User: The target is a nuclear transport factor 2 family protein from Pseudonocardia.

Target sequence: MTDIQAFADRYVAIWNEADPATRRAAVDELWAPDATEYTDTREHRGHAALRERVRSSHDELVADKGYRFHRDGPAHGHHGTVAFRAVMRPAAGGDVEWSALIVARLDDEGRIREDHQFALAP

Starting minibinder: MSEAEEAFLRRFEDFADERIRRARRTGSPSSVAYLQQHYSRARELFARLAREDLDGAEYILEFYMRSQR

The two are predicted to dock like this:
């Protein structure tokens, strides 16, 4: 049985990780080599694109603007599909300023084959 | 596809259609185009989930619809 709560925590933690080498390694471990992430406007296929996708969001939102990501509530899963909510709020304190529903489809090794971020309306 | 799977996808499509109708009344053409692409992607995902595991797909759809309010 895949520990879907730990998976969701690892997913969120990548976006908060300040060390570039650690963050890149986490991307390579979490996503399968040919995985695709779909956001509302783009898709990012393969480790190189995923590393850049994660780096860009971390640098802008966490490092530059001082936000931090958290899981919002429990993860839910069924037969290799995991869904959970993620939220963004100021690390110094404050209200949620962005949230998304994350749906990830995992391979037999528990790595992401594809994931979807569905940004939530305020 | 089973009748249950068809009913599931109809629930999603009814939700998406209402959101698009609202956007056509109040939004720009680019906002409508964005939502059409968004719901097309979501529909494809939910069709795959329902075929593999309808009970799981219904569980995930609940969270999706609540998140899109």
């Amino acid at each position: 049985m895949t520990d879907i709560q730990a998976f969701a925590d690892r997913y969120v933690a990548i976006w908060n990780e300040a060390d570039p080498a650690t963050r890149r390694a986490a991307v390579d471990e979490l996503w399968a080599p040919d995985a695709t992430e779909y956001t509302d406007t783009r898709e990012h296929r393969g480790h190189a694109a995923l590393r850049e996708r994660v780096r860009s969001s971390h640098d802008e939102l966490v490092a530059d603007k001082g936000y931090r990501f958290h899981r919002d509530g429990p993860a839910h899963g069924h037969h290799g599909t995991v869904a959970f909510r993620a939220v963004m709020r100021p690390a110094a304190g404050g209200d949620v300023e962005w949230s998304a529903l994350i749906v990830a489809r995992l391979d037999d090794e528990g790595r992401i084959r594809e994931d979807h971020q569905f940004a939530l309306a305020p | 596809m089973s009748e249950a799977e068809e009913a599931f996808l109809r629930r999603f499509e009814d939700f998406a259609d209402e959101r698009i109708r609202r956007a056509r009344r109040t939004g720009s053409p680019s906002s409508v185009a964005y939502l059409q692409q968004h719901y097309s992607r979501a529909r494809e995902l939910f069709a795959r989930l329902a075929r593999e595991d309808l009970d799981g797909a219904e569980y995930i759809l609940e969270f999706y619809m609540r998140s899109q309010r």

Advisor: All structures and binding effects here are model predictions, so experiments might show something different.

User: What does Leu45Ala/Arg48Tyr/Tyr59His do to the binder?

Advisor: It is predicted to destabilize the complex, so the starting design remains the reference. Originally, Leu45 in helix 2 packs against the target's Val103, His116 and Phe118, Arg48 forms a salt bridge with target Glu114, and Tyr59 in helix 3 hydrogen-bonds to target His76. The variant cannot be placed reliably, so its contacts are unknown and no single mutation can be blamed.

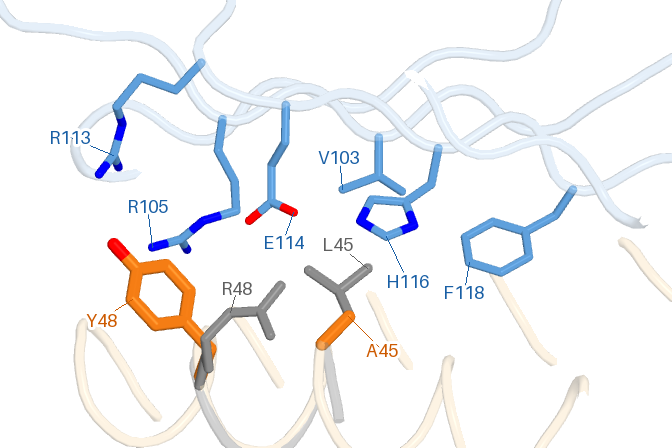
Leu45Ala and Arg48Tyr are overlaid on the earlier pose, with old side chains gray, new ones orange and target residues, including Val103, Glu114 and Phe118, blue. These views use one predicted model apiece and draw its polar contacts as dashes; the text goes by what most predictions agree on, which may be fewer bonds.

User: What about His38Glu, in helix 2?

Advisor: This mutation is predicted to stabilize the complex and gives a new reference. Glutamate keeps histidine's packing against the target's Phe118 but loses its hydrogen bond to target Asp40. The binder's Tyr34 and Arg41 also lose polar links to Asp40, so the contacts don't explain the gain.

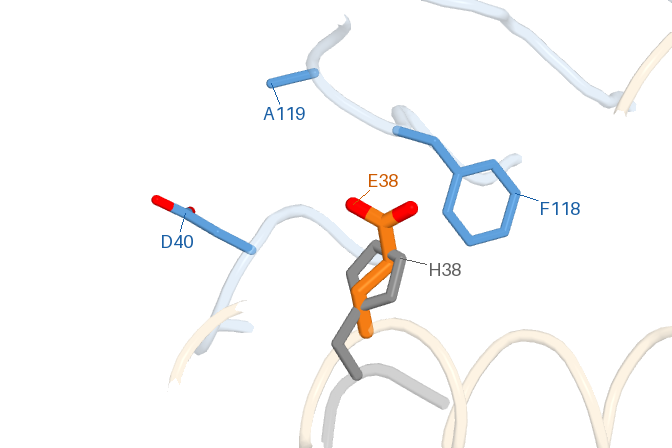
His38Glu is shown with the target's Asp40, Phe118 and Ala119.

User: And Asp55Glu, in helix 3?

Advisor: Predicted stability is essentially unchanged, and the reference stays. The longer side chain rests against the target's His78, which aspartate only grazed, while the binder's Arg41 loses contact with target His116.

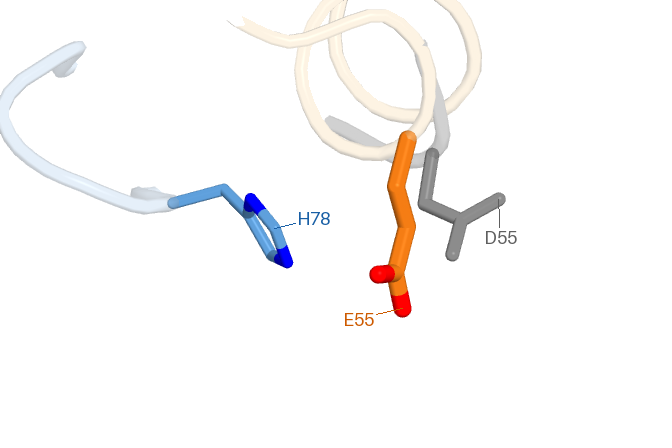
Asp55Glu appears beside target His78.

User: What happens when Glu52Arg reverses a charge in helix 2?

Advisor: The reversal is predicted to destabilize the complex and is dropped. Glu52 forms salt bridges with the target's Arg105 and Arg113. Arginine gives up both and puts a positive charge near Arg105, which probably outweighs its new hydrogen bond to the backbone of target His79.

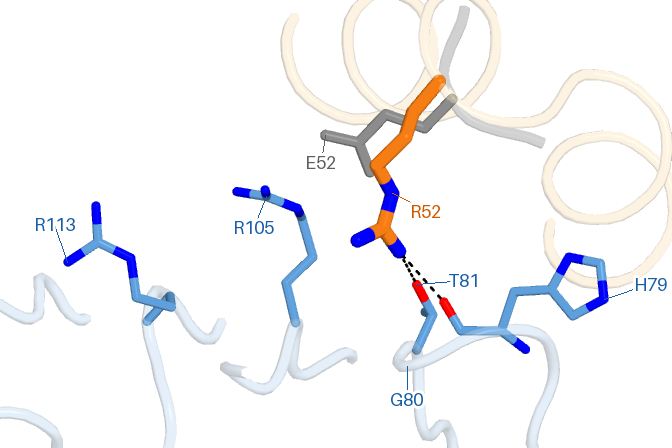
Glu52Arg is drawn with the target's His79, Arg105 and Arg113.

User: Does Pro29Ala matter?

Advisor: It is predicted to leave stability about the same and isn't kept. Neither residue at this helix 2 position makes lasting contact with the target.

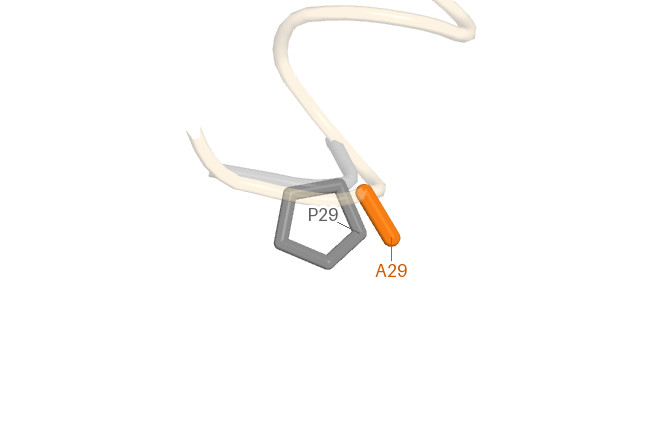
Pro29Ala is shown with no target residue near enough to draw.

User: How does Gln68Met fare, near the end of helix 3?

Advisor: Methionine is predicted to stabilize the complex and joins the reference. Glutamine only brushed the target's Leu120, whereas methionine packs against Leu101, Phe118 and Leu120. A flexible nonpolar chain likely suits this hydrophobic patch better than an amide, even though the binder's Ser67 loses its packing against Leu120.

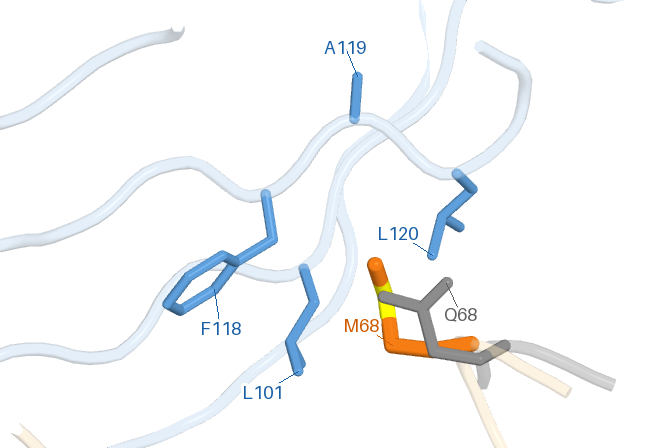
Gln68Met is shown with the target's Leu101, Phe118 and Leu120.

User: What about Leu49Phe/Asp53Gln/Ile60Leu?

Advisor: Together they are predicted to destabilize the complex severely, and all are discarded. In helix 2, Phe49 trades leucine's contact with the target's Thr81 for Val103. In the following loop, Gln53 keeps a hydrogen bond to target His79 but loses the one to His78. In helix 3, Ile60 packed against target Thr81, Ala83 and Val103, while Leu60 reaches only Thr81. A poorer fit against the target's strands is plausible, but the mutations can't be separated.

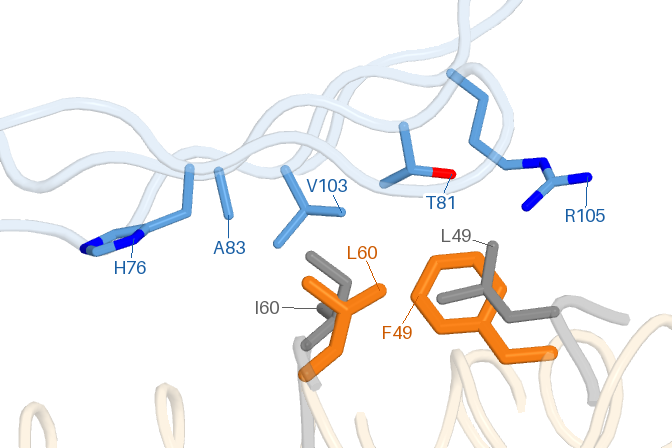
Ile60Leu and Leu49Phe appear with the target's Thr81, Ala83, Val103 and Arg105.

User: And Leu45Lys alone?

Advisor: It is predicted to destabilize the complex strongly, so Leu45 stays. Leucine lies against the target's Val103, Arg105, His116 and Phe118. Lysine keeps only Phe118 of these and hydrogen-bonds to the backbone of target Thr39 and Gln117, while the whole binder shifts. This largely nonpolar site probably accommodates a charged tip poorly.

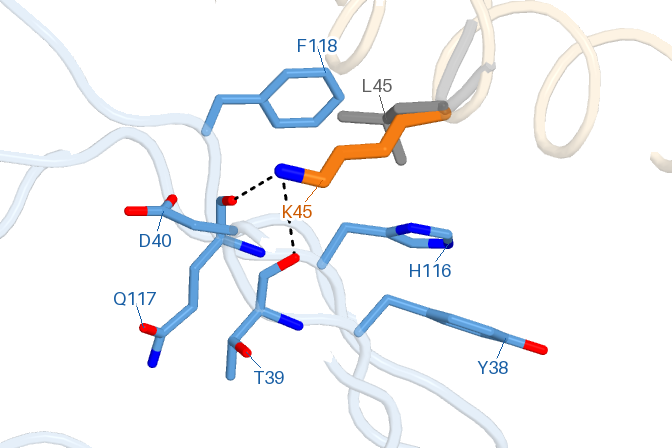
Leu45Lys is shown with the old binder overlaid on the new pose, near target Thr39, Gln117 and Phe118.

User: What does Ser67Val do in helix 3?

Advisor: Valine is predicted to stabilize the complex, and the reference takes it up. Serine only skimmed the target's Arg85, Leu101 and Leu120, while valine packs against Arg85 and Leu120. The added nonpolar bulk seems to outweigh contacts lost by the binder's Ile60 and Phe63.

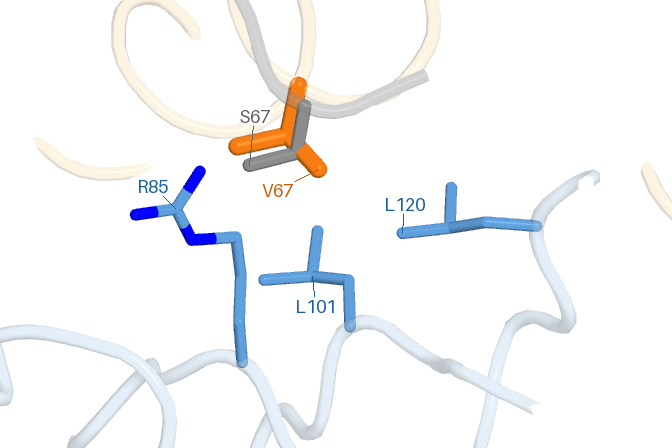
Ser67Val is drawn with the target's Arg85, Leu101 and Leu120.

User: What if Tyr34Gly removes a side chain from helix 2?

Advisor: The predicted effect is neutral, and glycine isn't adopted. Tyrosine's packing against the target's Asp40 disappears. The binder's Arg41 may compensate, gaining a salt bridge to Asp40, contact with target Thr39 and a hydrogen bond to the backbone of target Gln117.

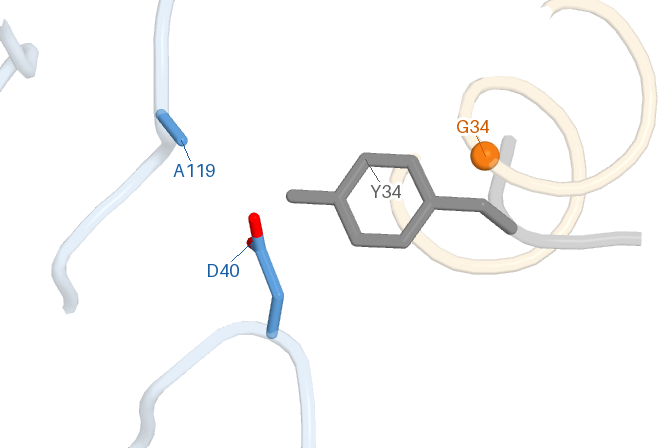
Tyr34Gly appears with the target's Asp40 and Ala119.

User: How about Tyr34Phe/Asp55Glu/Met68Phe?

Advisor: The combination is predicted to leave stability much as it was, so the reference holds. Residue 34 moves from the target's Asp40 to Ala119 and Pro122, Glu55 again meets target His78, and Phe68 covers the same patch as methionine. Elsewhere, the binder's Glu38 and Arg41 gain hydrogen bonds to the target backbone, while Leu45 and Arg48 lose packing against target Arg105. Gains and losses may cancel.

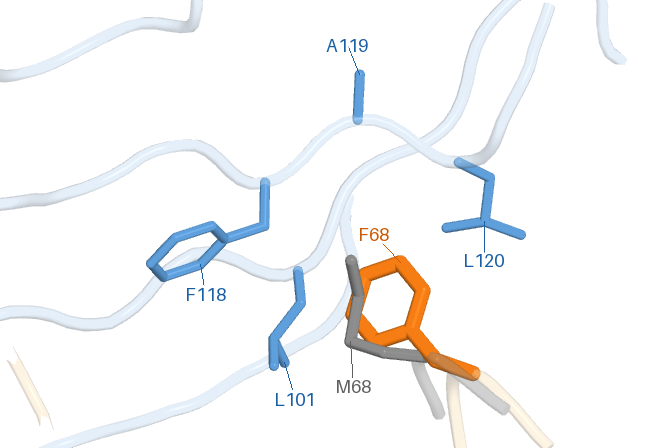
Met68Phe is shown with the target's Leu101, Phe118 and Leu120.

User: And Tyr34Phe/Tyr59Val/Met68Phe?

Advisor: This set is predicted to stabilize the complex and becomes the reference. Phe68 keeps methionine's partners, and Phe34 only grazes the target's Asp40 and Ala119. Val59 gives up tyrosine's hydrogen bond to target His76 and most of its packing there, while the neighboring Ile60 regains target Val103. Comparison with the previous round hints that the smaller residue 59 helps the helix settle, but position 55 differs too, so the credit is uncertain.

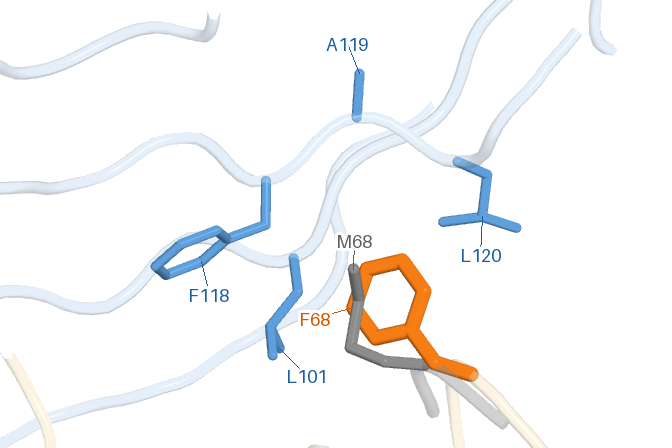
Met68Phe is drawn beside the target's Leu101, Phe118, Ala119 and Leu120.

User: What does Pro29Ala do in this background?

Advisor: Again, no appreciable change in stability is predicted, and proline stays. The position still has no persistent partner on the target.

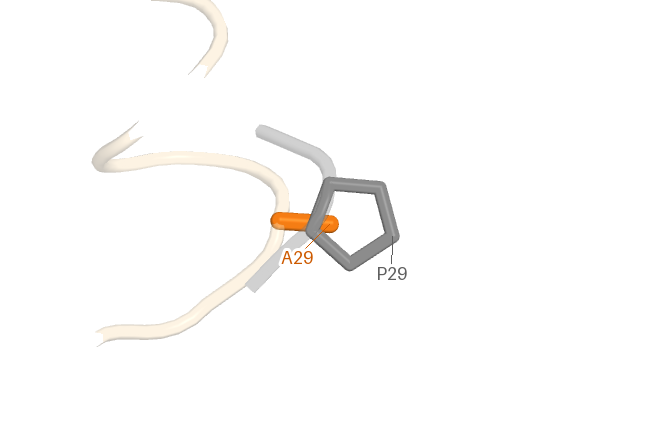
Pro29Ala appears without any target residue in drawing range.

User: What about Gln37His/Arg48Glu/Tyr64Phe?

Advisor: These mutations are predicted to stabilize the complex, and all enter the reference. In helix 2, His37 keeps glutamine's hydrogen bond to the backbone of the target's Asp40 and adds packing there. Arg48 paired with target Glu114 but sat near the like charge of Arg105; Glu48 reverses this, bridging to Arg105 while lying near Glu114. In helix 3, Phe64 packs against target Leu101 as tyrosine did. A second acid facing Arg105 may help, though this round doesn't isolate it.

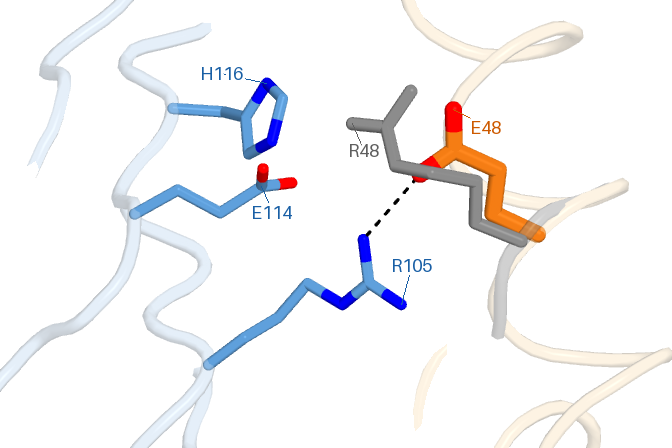
Arg48Glu is shown with the target's Arg105, Glu114 and His116.

User: How does Phe34Leu compare?

Advisor: Leucine is predicted to destabilize the complex, so phenylalanine is retained. In this reference the ring packs against the target's Ala119, Ala121 and Pro122. Leucine makes no lasting contact, and the binder's Phe68 also loses Ala119. Since glycine was tolerated in place of tyrosine earlier, the ring's value probably depends on the surrounding design letting it reach this end of the target.

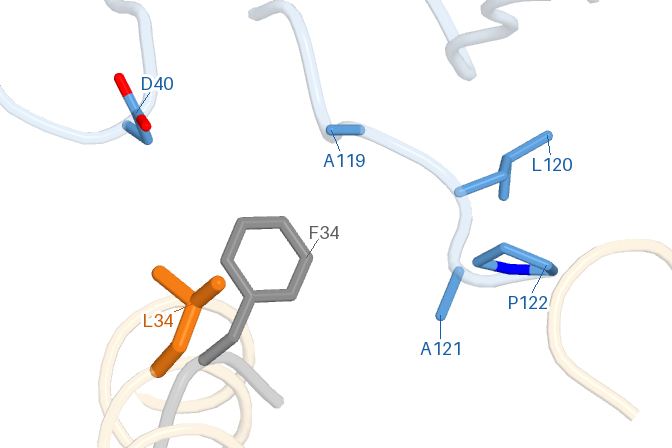
Phe34Leu is drawn with the target's Ala119, Ala121 and Pro122.

User: And Glu6Arg/Arg25Gln/Phe63Val?

Advisor: Predicted stability hardly moves, and none is kept. Positions 6 and 25, in helix 1, have no steady target contact before or after. In helix 3, Phe63 packs against the target's His76, Ala83, Phe84 and Leu101, while valine keeps only His76, with no evident cost.

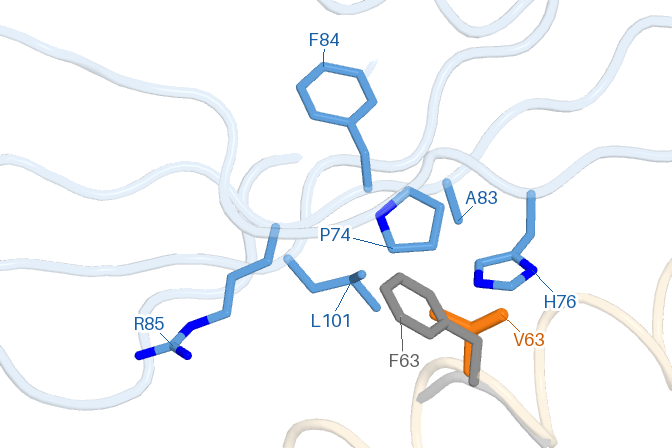
Phe63Val appears with the target's His76, Ala83, Phe84 and Leu101.

User: What happens with Glu48Arg/Glu52Ala/Phe68Pro?

Advisor: The trio is predicted to destabilize the complex and is set aside. Arg48 regains the target's Glu114 and hydrogen-bonds to His116, but faces the positive Arg105 again. Ala52 loses the salt bridges to target Arg105 and Arg113. Pro68 leaves the hydrophobic patch and packs only against target Arg85. Lost charge pairing and lost packing could both contribute.

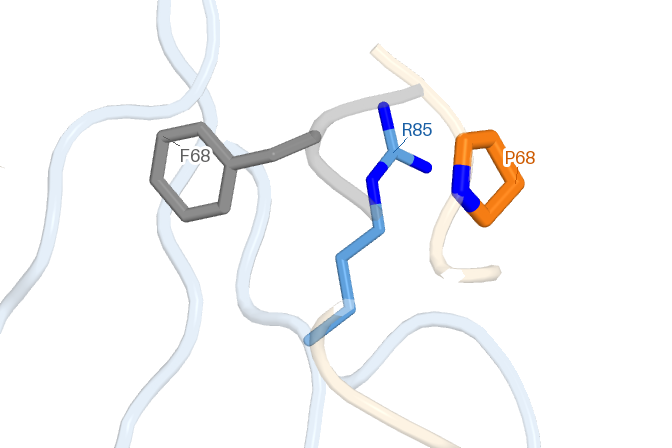
Phe68Pro is shown near target Arg85, with the old binder overlaid on the new pose.

User: What about Phe63Val by itself?

Advisor: It too is predicted to be neutral for stability, and the reference keeps Phe63. Valine holds the target's His76 and Ala83 but loses Phe84 and Leu101, and the binder's Phe68 also loses Leu101. The large ring appears dispensable despite its broad contact.

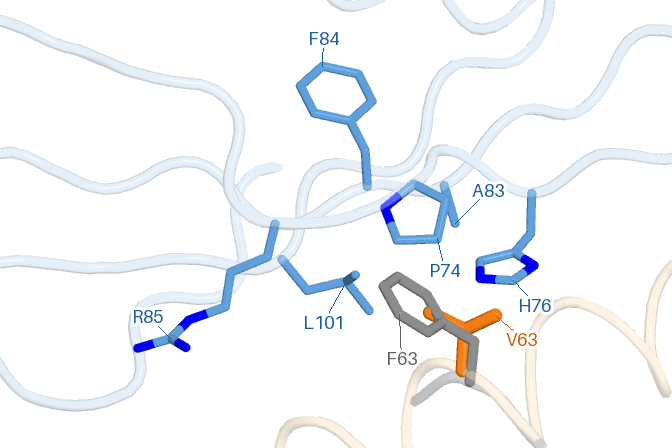
Phe63Val is drawn with target His76, Ala83, Phe84 and Leu101.

User: And Glu38Ser/Leu49Ile/Arg66His?

Advisor: The complex is predicted to be about as stable as before, so these aren't carried forward. Ser38 loses a hydrogen bond to the backbone of the target's Ala119 but removes a like charge beside Asp40. Ile49 loosens the packing against target Arg105, and His66 in helix 3 loses arginine's hydrogen bond to target His76. New links may offset this: the binder's Arg41 bridges to Asp40, and its Gly56 backbone hydrogen-bonds to target His78.

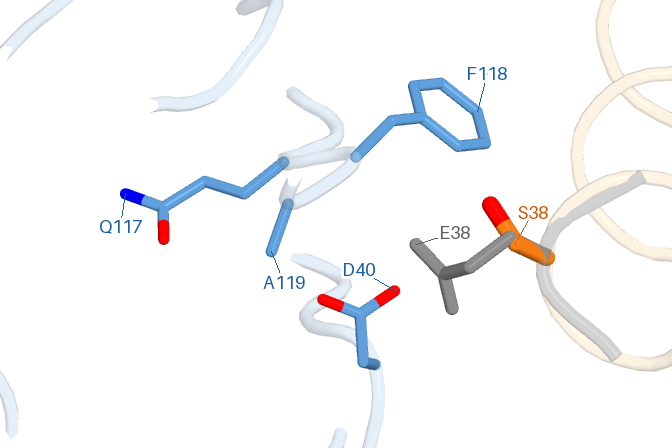
Glu38Ser is shown with the target's Asp40, Phe118 and Ala119.

User: Which design comes out best overall?

Advisor: The reference carrying Tyr34Phe/Gln37His/His38Glu/Arg48Glu/Tyr59Val/Tyr64Phe/Ser67Val/Gln68Phe. It is predicted to form a far more stable complex than the starting design, with a confidently modelled interface.

Final sequence: MSEAEEAFLRRFEDFADERIRRARRTGSPSSVAFLQHEYSRARELFAELAREDLDGAEVILEFFMRVFR

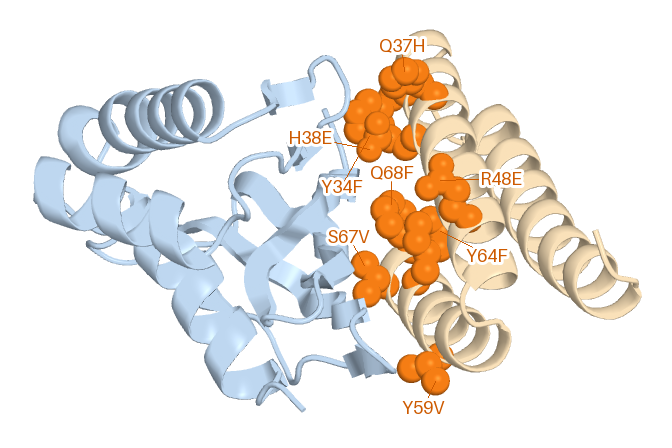
The whole final complex is shown with the target pale blue, the binder pale orange and side chains that differ from the start as orange spheres.

User: So what does this target want from a binder?

Advisor: The predictions favor nonpolar side chains from helices 2 and 3 laid across the target's strands. Binder Leu45 covers target Val103, His116 and Phe118, and Ile60 fits against Thr81, Ala83 and Val103, though Ile60 was only changed alongside other residues. Valine at binder position 67 and methionine or phenylalanine at 68 suit the patch formed by target Leu101, Phe118 and Leu120. Once binder residue 34 can reach target Ala119, Ala121 and Pro122, phenylalanine is preferred to leucine.

Among polar contacts, the predictions favor binder Glu52 facing target Arg105 and Arg113. Glu38 is preferred to histidine for unclear reasons, while His37, Glu48, Val59 and Phe64 have support only in combinations. Binder Arg41 and Asp53 supply hydrogen bonds, but neither was varied alone. Positions 29, 55 and 63 tolerate the substitutions tried.

The clearest things to avoid, according to the predictions, are lysine at binder position 45 and arginine at 52. The combinations containing Ala45, Leu60 or Pro68 also call for caution, since each disturbs a nonpolar contact that the best design keeps.